A helix-borne tyrosine sits among hydrophobic side chains at this site, with lysines and glutamates nearby. It belongs to the target, an AraC effector-binding domain-containing protein from Bacillales.

Target sequence: MNKRINKVFQVVGKKNKGLYSNLASEVPINAQGFMSRIDEIKNHLGVEVSLFEPKKGEDHKEGHYYVGVLVKGKMDEVPAGMEYIEISGEFVSTRGSMTVVSDLYTSLQKWSKEHGYHPTQESYFIEMYHPVEEGEEVEIYIPINSCIDNVTSKESQLVT

Starting minibinder, 63 residues: EEEEEEEEEEELEEQLEGYQLRDKEIREDRDDDGNTWIFSFAIYEDEDGNEYTPRPVVILYIN

This is the structural model for those sequences.
């Protein structure tokens, strides 16, 4: 079900950079490697997440992404090679079977356009993964601009 | 010397041990505003012919 929501994500993950043309093969490898170290993260919630930089045009060939896990509370100390990421803001969101993830994105984008929600390229879009009895569900969050276009909130949104 | 080689080899093998990339599929959708997504996934195969298909990766194009 498509929705608009305000949310804060607290994540410990590993930052990567790769060619968009290679992500299909690269991301699963890096995610599997990261998840093998999840026990090193004391406050993890067991929810695997990915954060992806949106592609901004044909000439934008490389993007950053995180493979990670949700955590409870800000973490000042993280395992080697990992970092704490906090992302907050307004999102459009949906959840469904991973087997139809392309349809979920298409439906969410169409619904967002019909409701006047405008995706932003200034933050990561987020996938959360939920094991279910017959496979996996994905929860998608795409960041949107506020209706008023409050520029001052962008500085606190972009994580460093 | 051998530590760098082991680290690199270990990282690759731990992530996708015993599998070779067999195929990759890409689908693209685009709306009237130029926003799009690219759905891509990889198919891996081990020595015994068993397939492994990791999660697809969605590349969201925001204009």

Structures and outcomes are all computed, so every statement about binding is a prediction from a modelled interface, not a measurement.

That tyrosine, the target's Y105, initially meets the binder's W37 and V58. Edit positions always refer to the binder. Each variant is built on and compared with the reference, the best design so far.

## Variant 1

V to M at position 58 is predicted to be tolerated, with no clear change. Valine, on strand 4, rests against the target's Y105, and the longer methionine also reaches V101 and S102. The extra reach brings no evident benefit, so the starting design remains the reference.

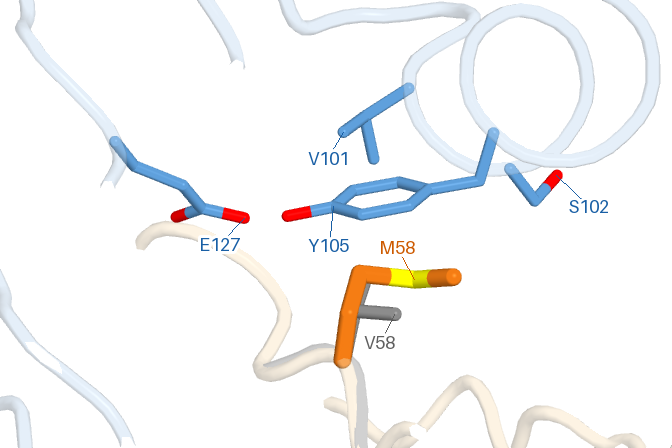
V to M at position 58 beside the target's V101, S102 and Y105, with the old side chain gray, the new one orange and target residues blue. The close-ups each come from a single predicted structure, whose polar contacts are dashed; the discussion ignores those that don't recur across predictions.

## Variant 2

With L to W at position 60, the modelled interaction gets much stronger. Leucine, on strand 4, lies against the target's F125 and I142 and pairs its backbone with that of K55. Tryptophan instead lies along the target's loop at K55, G57 and E58, hydrogen bonding to the K55 backbone. A broad ring with a hydrogen-bond donor plausibly suits this polar loop. The pose also shifts, and the binder's K24 gains a hydrogen bond to the target's N22, so the benefit may not be wholly local. This variant becomes the reference.

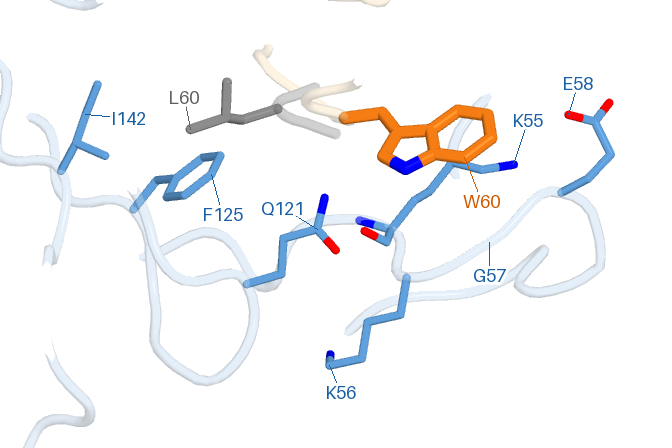
L to W at position 60, with the target's K55 to E58, F125 and I142.

## Variant 3

E to Y at position 11 and L to S at position 21 are together predicted to be very damaging. In the reference, loop residue E11 has no lasting target contact, and L21 on strand 1 only grazes the target's S25. The variant has no reliable pose, and such sparse contacts do not explain why.

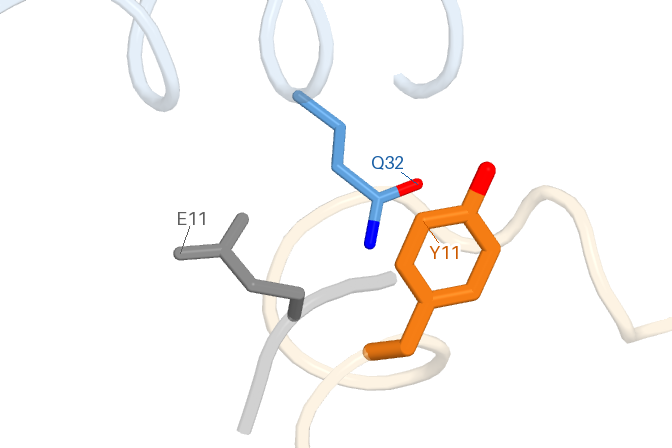
E to Y at position 11 near the target's Q32, overlaid on the reference pose.

## Variant 4

E to Q at position 14, D to E at position 31 and I to R at position 62 make the modelled interaction stronger. On strand 1, D31 only brushes the target's T106, whereas the longer glutamate forms a salt bridge with K113. On strand 4, R62 pairs with the target's E58, where isoleucine had no stable partner. Loop position 14 has no steady contact either way. Charge matching is a reasonable explanation, though no edit is isolated. All three are carried forward.

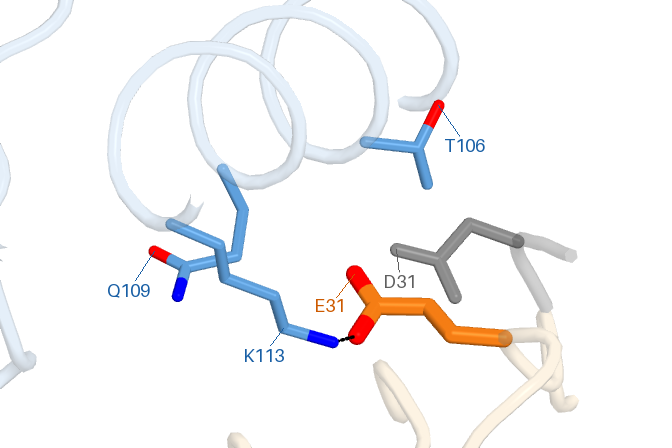
D to E at position 31, with the target's T106, Q109 and K113.

## Variant 5

F to P at position 39 weakens the modelled interaction greatly. Phenylalanine, on strand 2, covers the target's S102 and Y105, and with proline no dependable pose emerges. Proline removes both the aromatic ring and a backbone hydrogen-bond donor, so it may harm the strand as well as the contact.

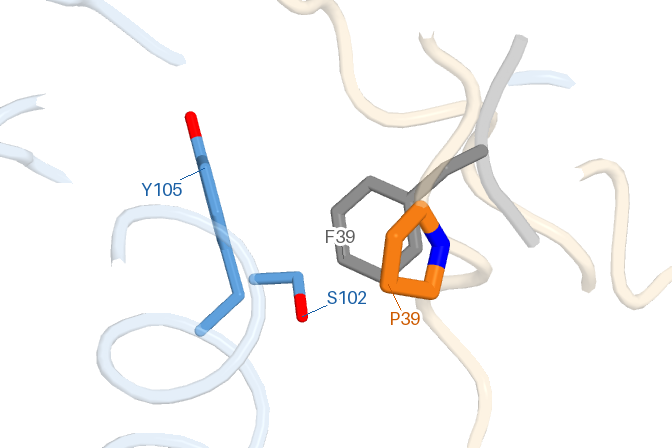
F to P at position 39, with the target's S102 and Y105.

## Variant 6

S to I at position 40 is predicted to be highly damaging. This strand 2 serine hydrogen bonds to the backbone of the target's Y20 and A24. Isoleucine only presses against A24, the pose moves, and the binder's L21 and K24 lose their contacts with the target's S25 and N22. A small polar group seems to fit against this backbone better than a branched hydrocarbon.

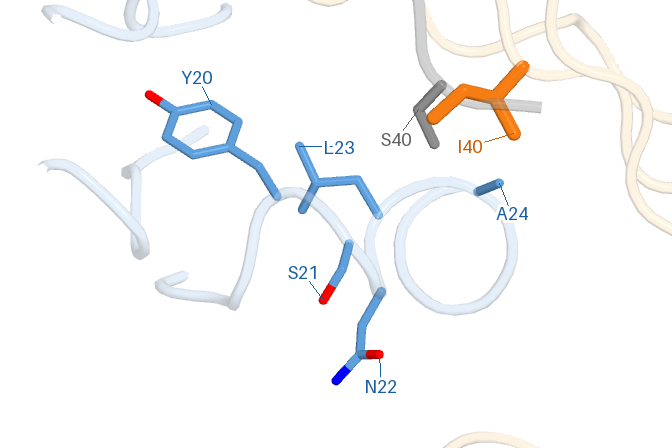
S to I at position 40, with the target's Y20 to A24.

## Variant 7

For A to L at position 42, R to Y at position 55 and Y to F at position 61, the modelled interaction gets much weaker. In the reference, A42 sits against the target's A24 and S25, R55 meets M98 and E127, and Y61 touches Q109 and P119 while hydrogen bonding to K113. The edits add bulk, remove a charge and remove a hydroxyl, respectively. Any could contribute, and the variant has no trustworthy pose to examine.

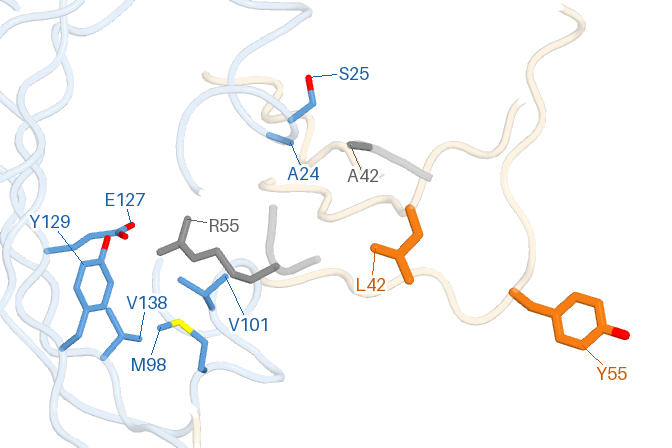
R to Y at position 55 and A to L at position 42, overlaid on the reference pose near the target's A24, S25, M98 and E127.

## Variant 8

V to M at position 57 is predicted to be severely damaging. This strand 4 valine nestles among the target's L23, A24, V27 and F52, and methionine leaves the placement uncertain. The pocket probably suits a compact branched side chain, with less room than at neighbouring position 58.

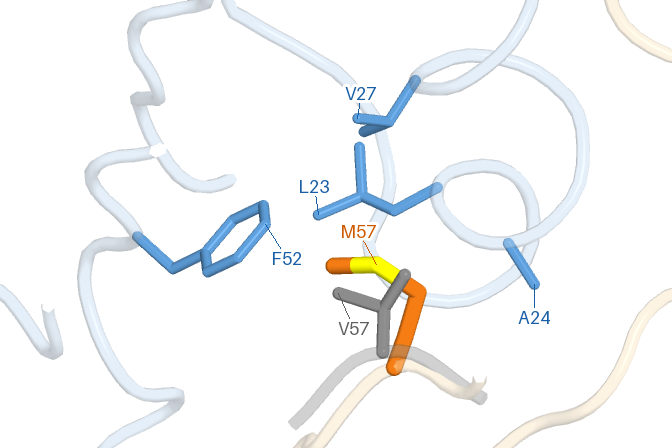
V to M at position 57, with the target's L23, A24, V27 and F52.

## Variant 9

Q to T at position 15 and Y to F at position 44 are predicted to be advantageous. Y44 on strand 2 only skims the target's S25, whereas phenylalanine settles against S25 and I29. Loop position 15 goes from no steady contact to a light touch on I29, and the binder's L16 gains the target's P28 and Q32. Losing the hydroxyl may let the ring sit closer to this partly nonpolar surface, but neither edit is tested alone. Both enter the reference.

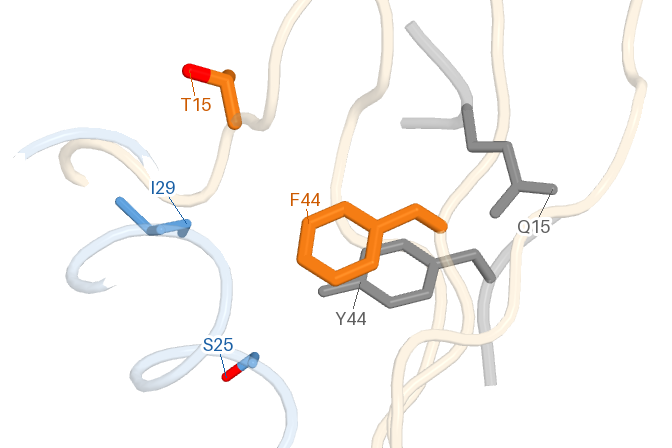
Y to F at position 44 and Q to T at position 15, with the target's S25 and I29.

## Variant 10

The edit F to K at position 41 makes the modelled interaction weaker. Both side chains make only marginal contact with the target's A24. Elsewhere, the binder's S40 and W60 lose their hydrogen bonds to the target backbone, which suggests that phenylalanine helps indirectly, perhaps by supporting strand 2.

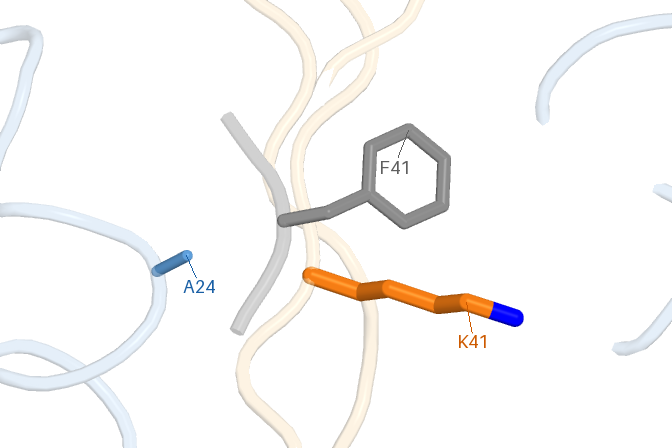
F to K at position 41, with the target's A24.

## Variant 11

Q to R at position 20 with N to E at position 35 is predicted to be damaging. Position 20 on strand 1 makes no lasting contact in either form. On strand 2, E35 turns a faint contact with the target's K113 into a salt bridge, but the binder's Y61 loses its hydrogen bond to that lysine. The binder's R55 also trades the target's E48 and E136 for E127 and Y129. The new bridge thus comes with losses elsewhere.

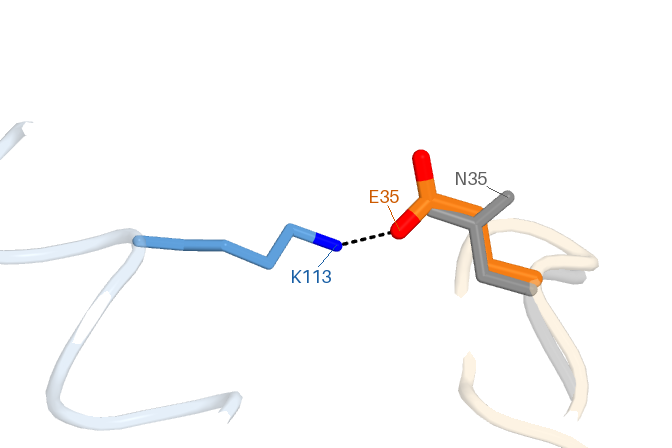
N to E at position 35, with the target's K113.

## Variant 12

With Q to E at position 14, L to I at position 21 and V replacing I at position 59, the modelled interaction gets far weaker. Position 14 loses a light touch on the target's I29, while position 21 still meets S25. V59 keeps contact with the target's Y20 and touches K55, but backbone pairing with K55 passes to the binder's W60 as the pose shifts. This altered alignment may be the cost, though it cannot be assigned to one edit.

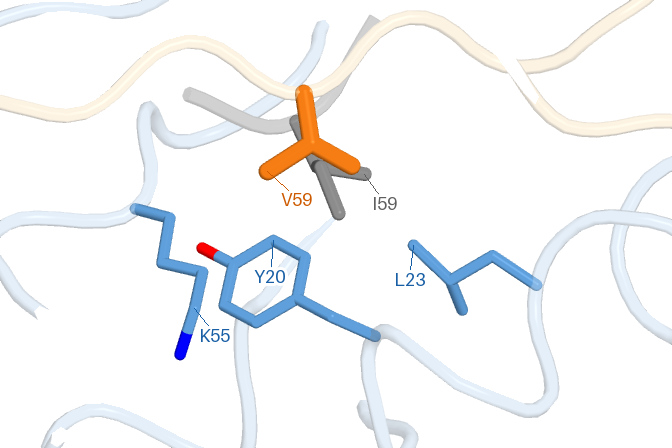
I to V at position 59, with the target's Y20, L23 and K55.

## Variant 13

T to W at position 15, L to H at position 21 and W to E at position 60 are predicted to be very damaging, leaving no well-defined pose. They replace residues touching the target's I29, S25 and K55 loop, respectively. Losing W60 is a likely contributor, given variant 2 and the negative charge it would put near the target's E58, but the other edits may matter too.

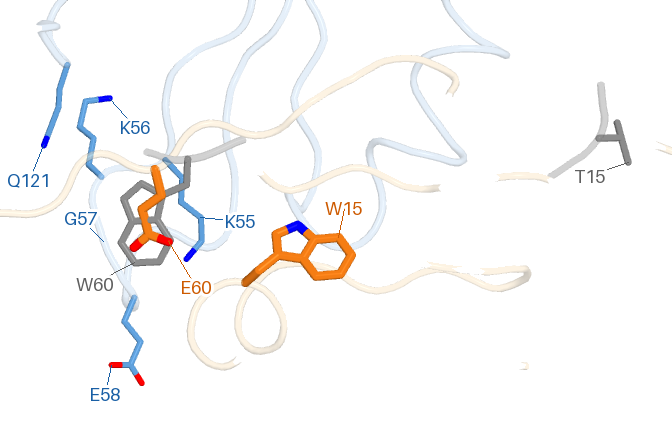
W to E at position 60 and T to W at position 15, with the target's K55 to E58 and Q121.

## Variant 14

N to E at position 35, now alone, makes the modelled interaction weaker. A passing contact with the target's K113 again becomes a salt bridge, so the contacts do not explain the loss. The binder's E31 and D33 already pair with that lysine, and a third acid may mainly add repulsion.

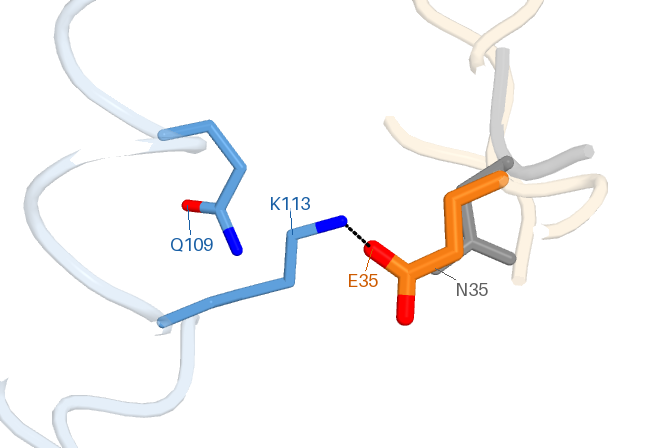
N to E at position 35, with the target's Q109 and K113.

## Variant 15

Combining K to Y at position 24 with N to E at position 35 is predicted to be damaging. K24 on strand 1 hydrogen bonds to the target's N22, while tyrosine lies against A24 and S25 and bonds to S25. E35 this time bonds to the target's Q109, and the binder's W37 loses the target's F125 and I142. Since E35 is unfavorable alone, the tyrosine's own effect is unclear.

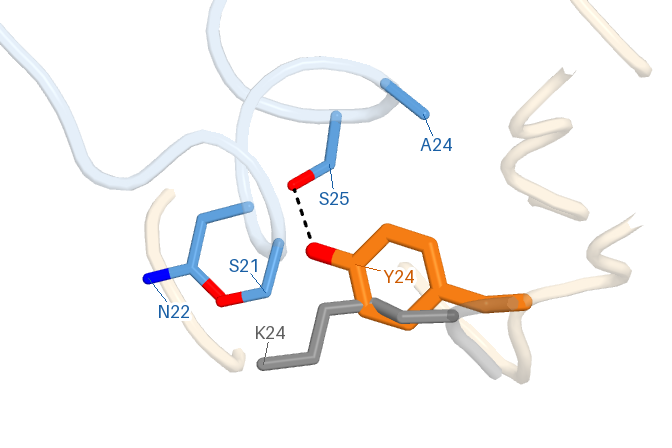
K to Y at position 24, with the target's S21, N22, A24 and S25.

## Variant 16

A to Q at position 42 makes the modelled interaction much weaker, with no reliable placement. Alanine, on strand 2, fits against the target's A24 and S25. There is probably too little room for anything much longer, a reading that also fits the leucine in variant 7.

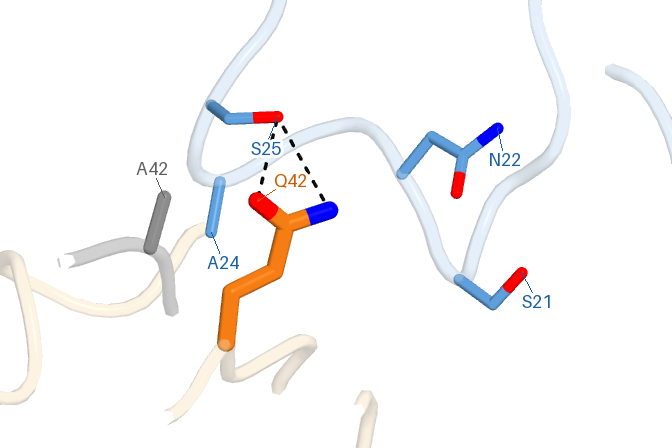
A to Q at position 42, with the target's S21, N22, A24 and S25.

## Variant 17

E to L at position 31, F to M at position 41 and Y to T at position 61 are predicted to be highly damaging. L31 touches the target's T106 instead of pairing with K113. T61 bonds to the target's Q109 but no longer reaches P119 or K113, and position 41 still just grazes A24. Losing two links to K113 is a plausible cause, although the binder's W60 also loses its hydrogen bond to the target's K55.

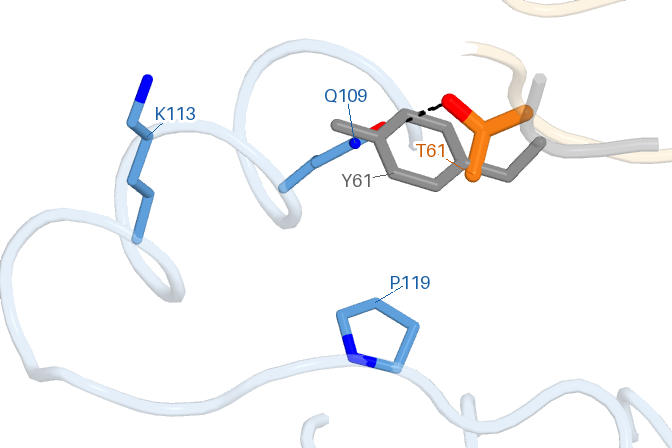
Y to T at position 61, with the target's Q109, K113 and P119.

## Variant 18

Under Q to G at position 14, I to K at position 26 and A to Q at position 42, the modelled interaction gets far weaker. In the reference, Q14 brushes the target's I29, I26 rests on S21, and A42 meets A24 and S25. No dependable pose remains. Q42 alone has that effect, so little can be learned about the other edits.

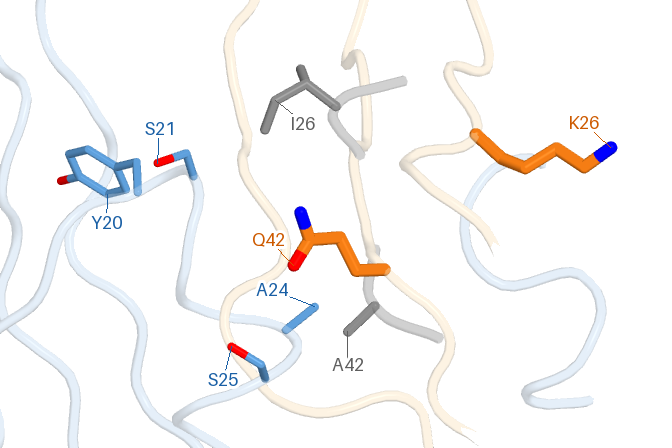
A to Q at position 42 and I to K at position 26, overlaid on the reference pose near the target's S21, A24 and S25.

## What the target wants

The best design is variant 9, which carries Q14, T15, E31, F44, W60 and R62. Its modelled interaction is much stronger than the starting design's, and its interface is predicted with confidence.

Final sequence: EEEEEEEEEEELEQTLEGYQLRDKEIREDREDDGNTWIFSFAIFEDEDGNEYTPRPVVIWYRN

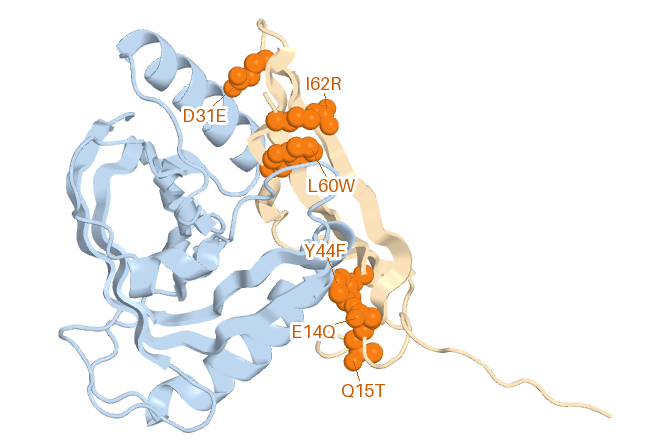
The final complex, with the target pale blue, the binder pale orange and side chains that differ from the start as orange spheres.

The predictions favor a binder that grips through strands 2 and 4. Aromatic W37 and F39 cover the target's Y105 helix, with valine or methionine accepted at binder position 58. Against the target's A24, they favor small side chains: serine at 40, alanine at 42 and valine at 57. The clearest single gain is tryptophan at 60 along the target's K55 loop, next to the backbone pairing made by the binder's I59.

At the edges, the favored design places L16 and F44 on the target's I29, R55 between E48 and E136, and E31, D33 and Y61 around K113, though these are not tested individually. The predictions argue against proline at 39, added bulk at 40, 42 or 57, lysine at 41 and glutamate at 35, even when that glutamate makes a salt bridge.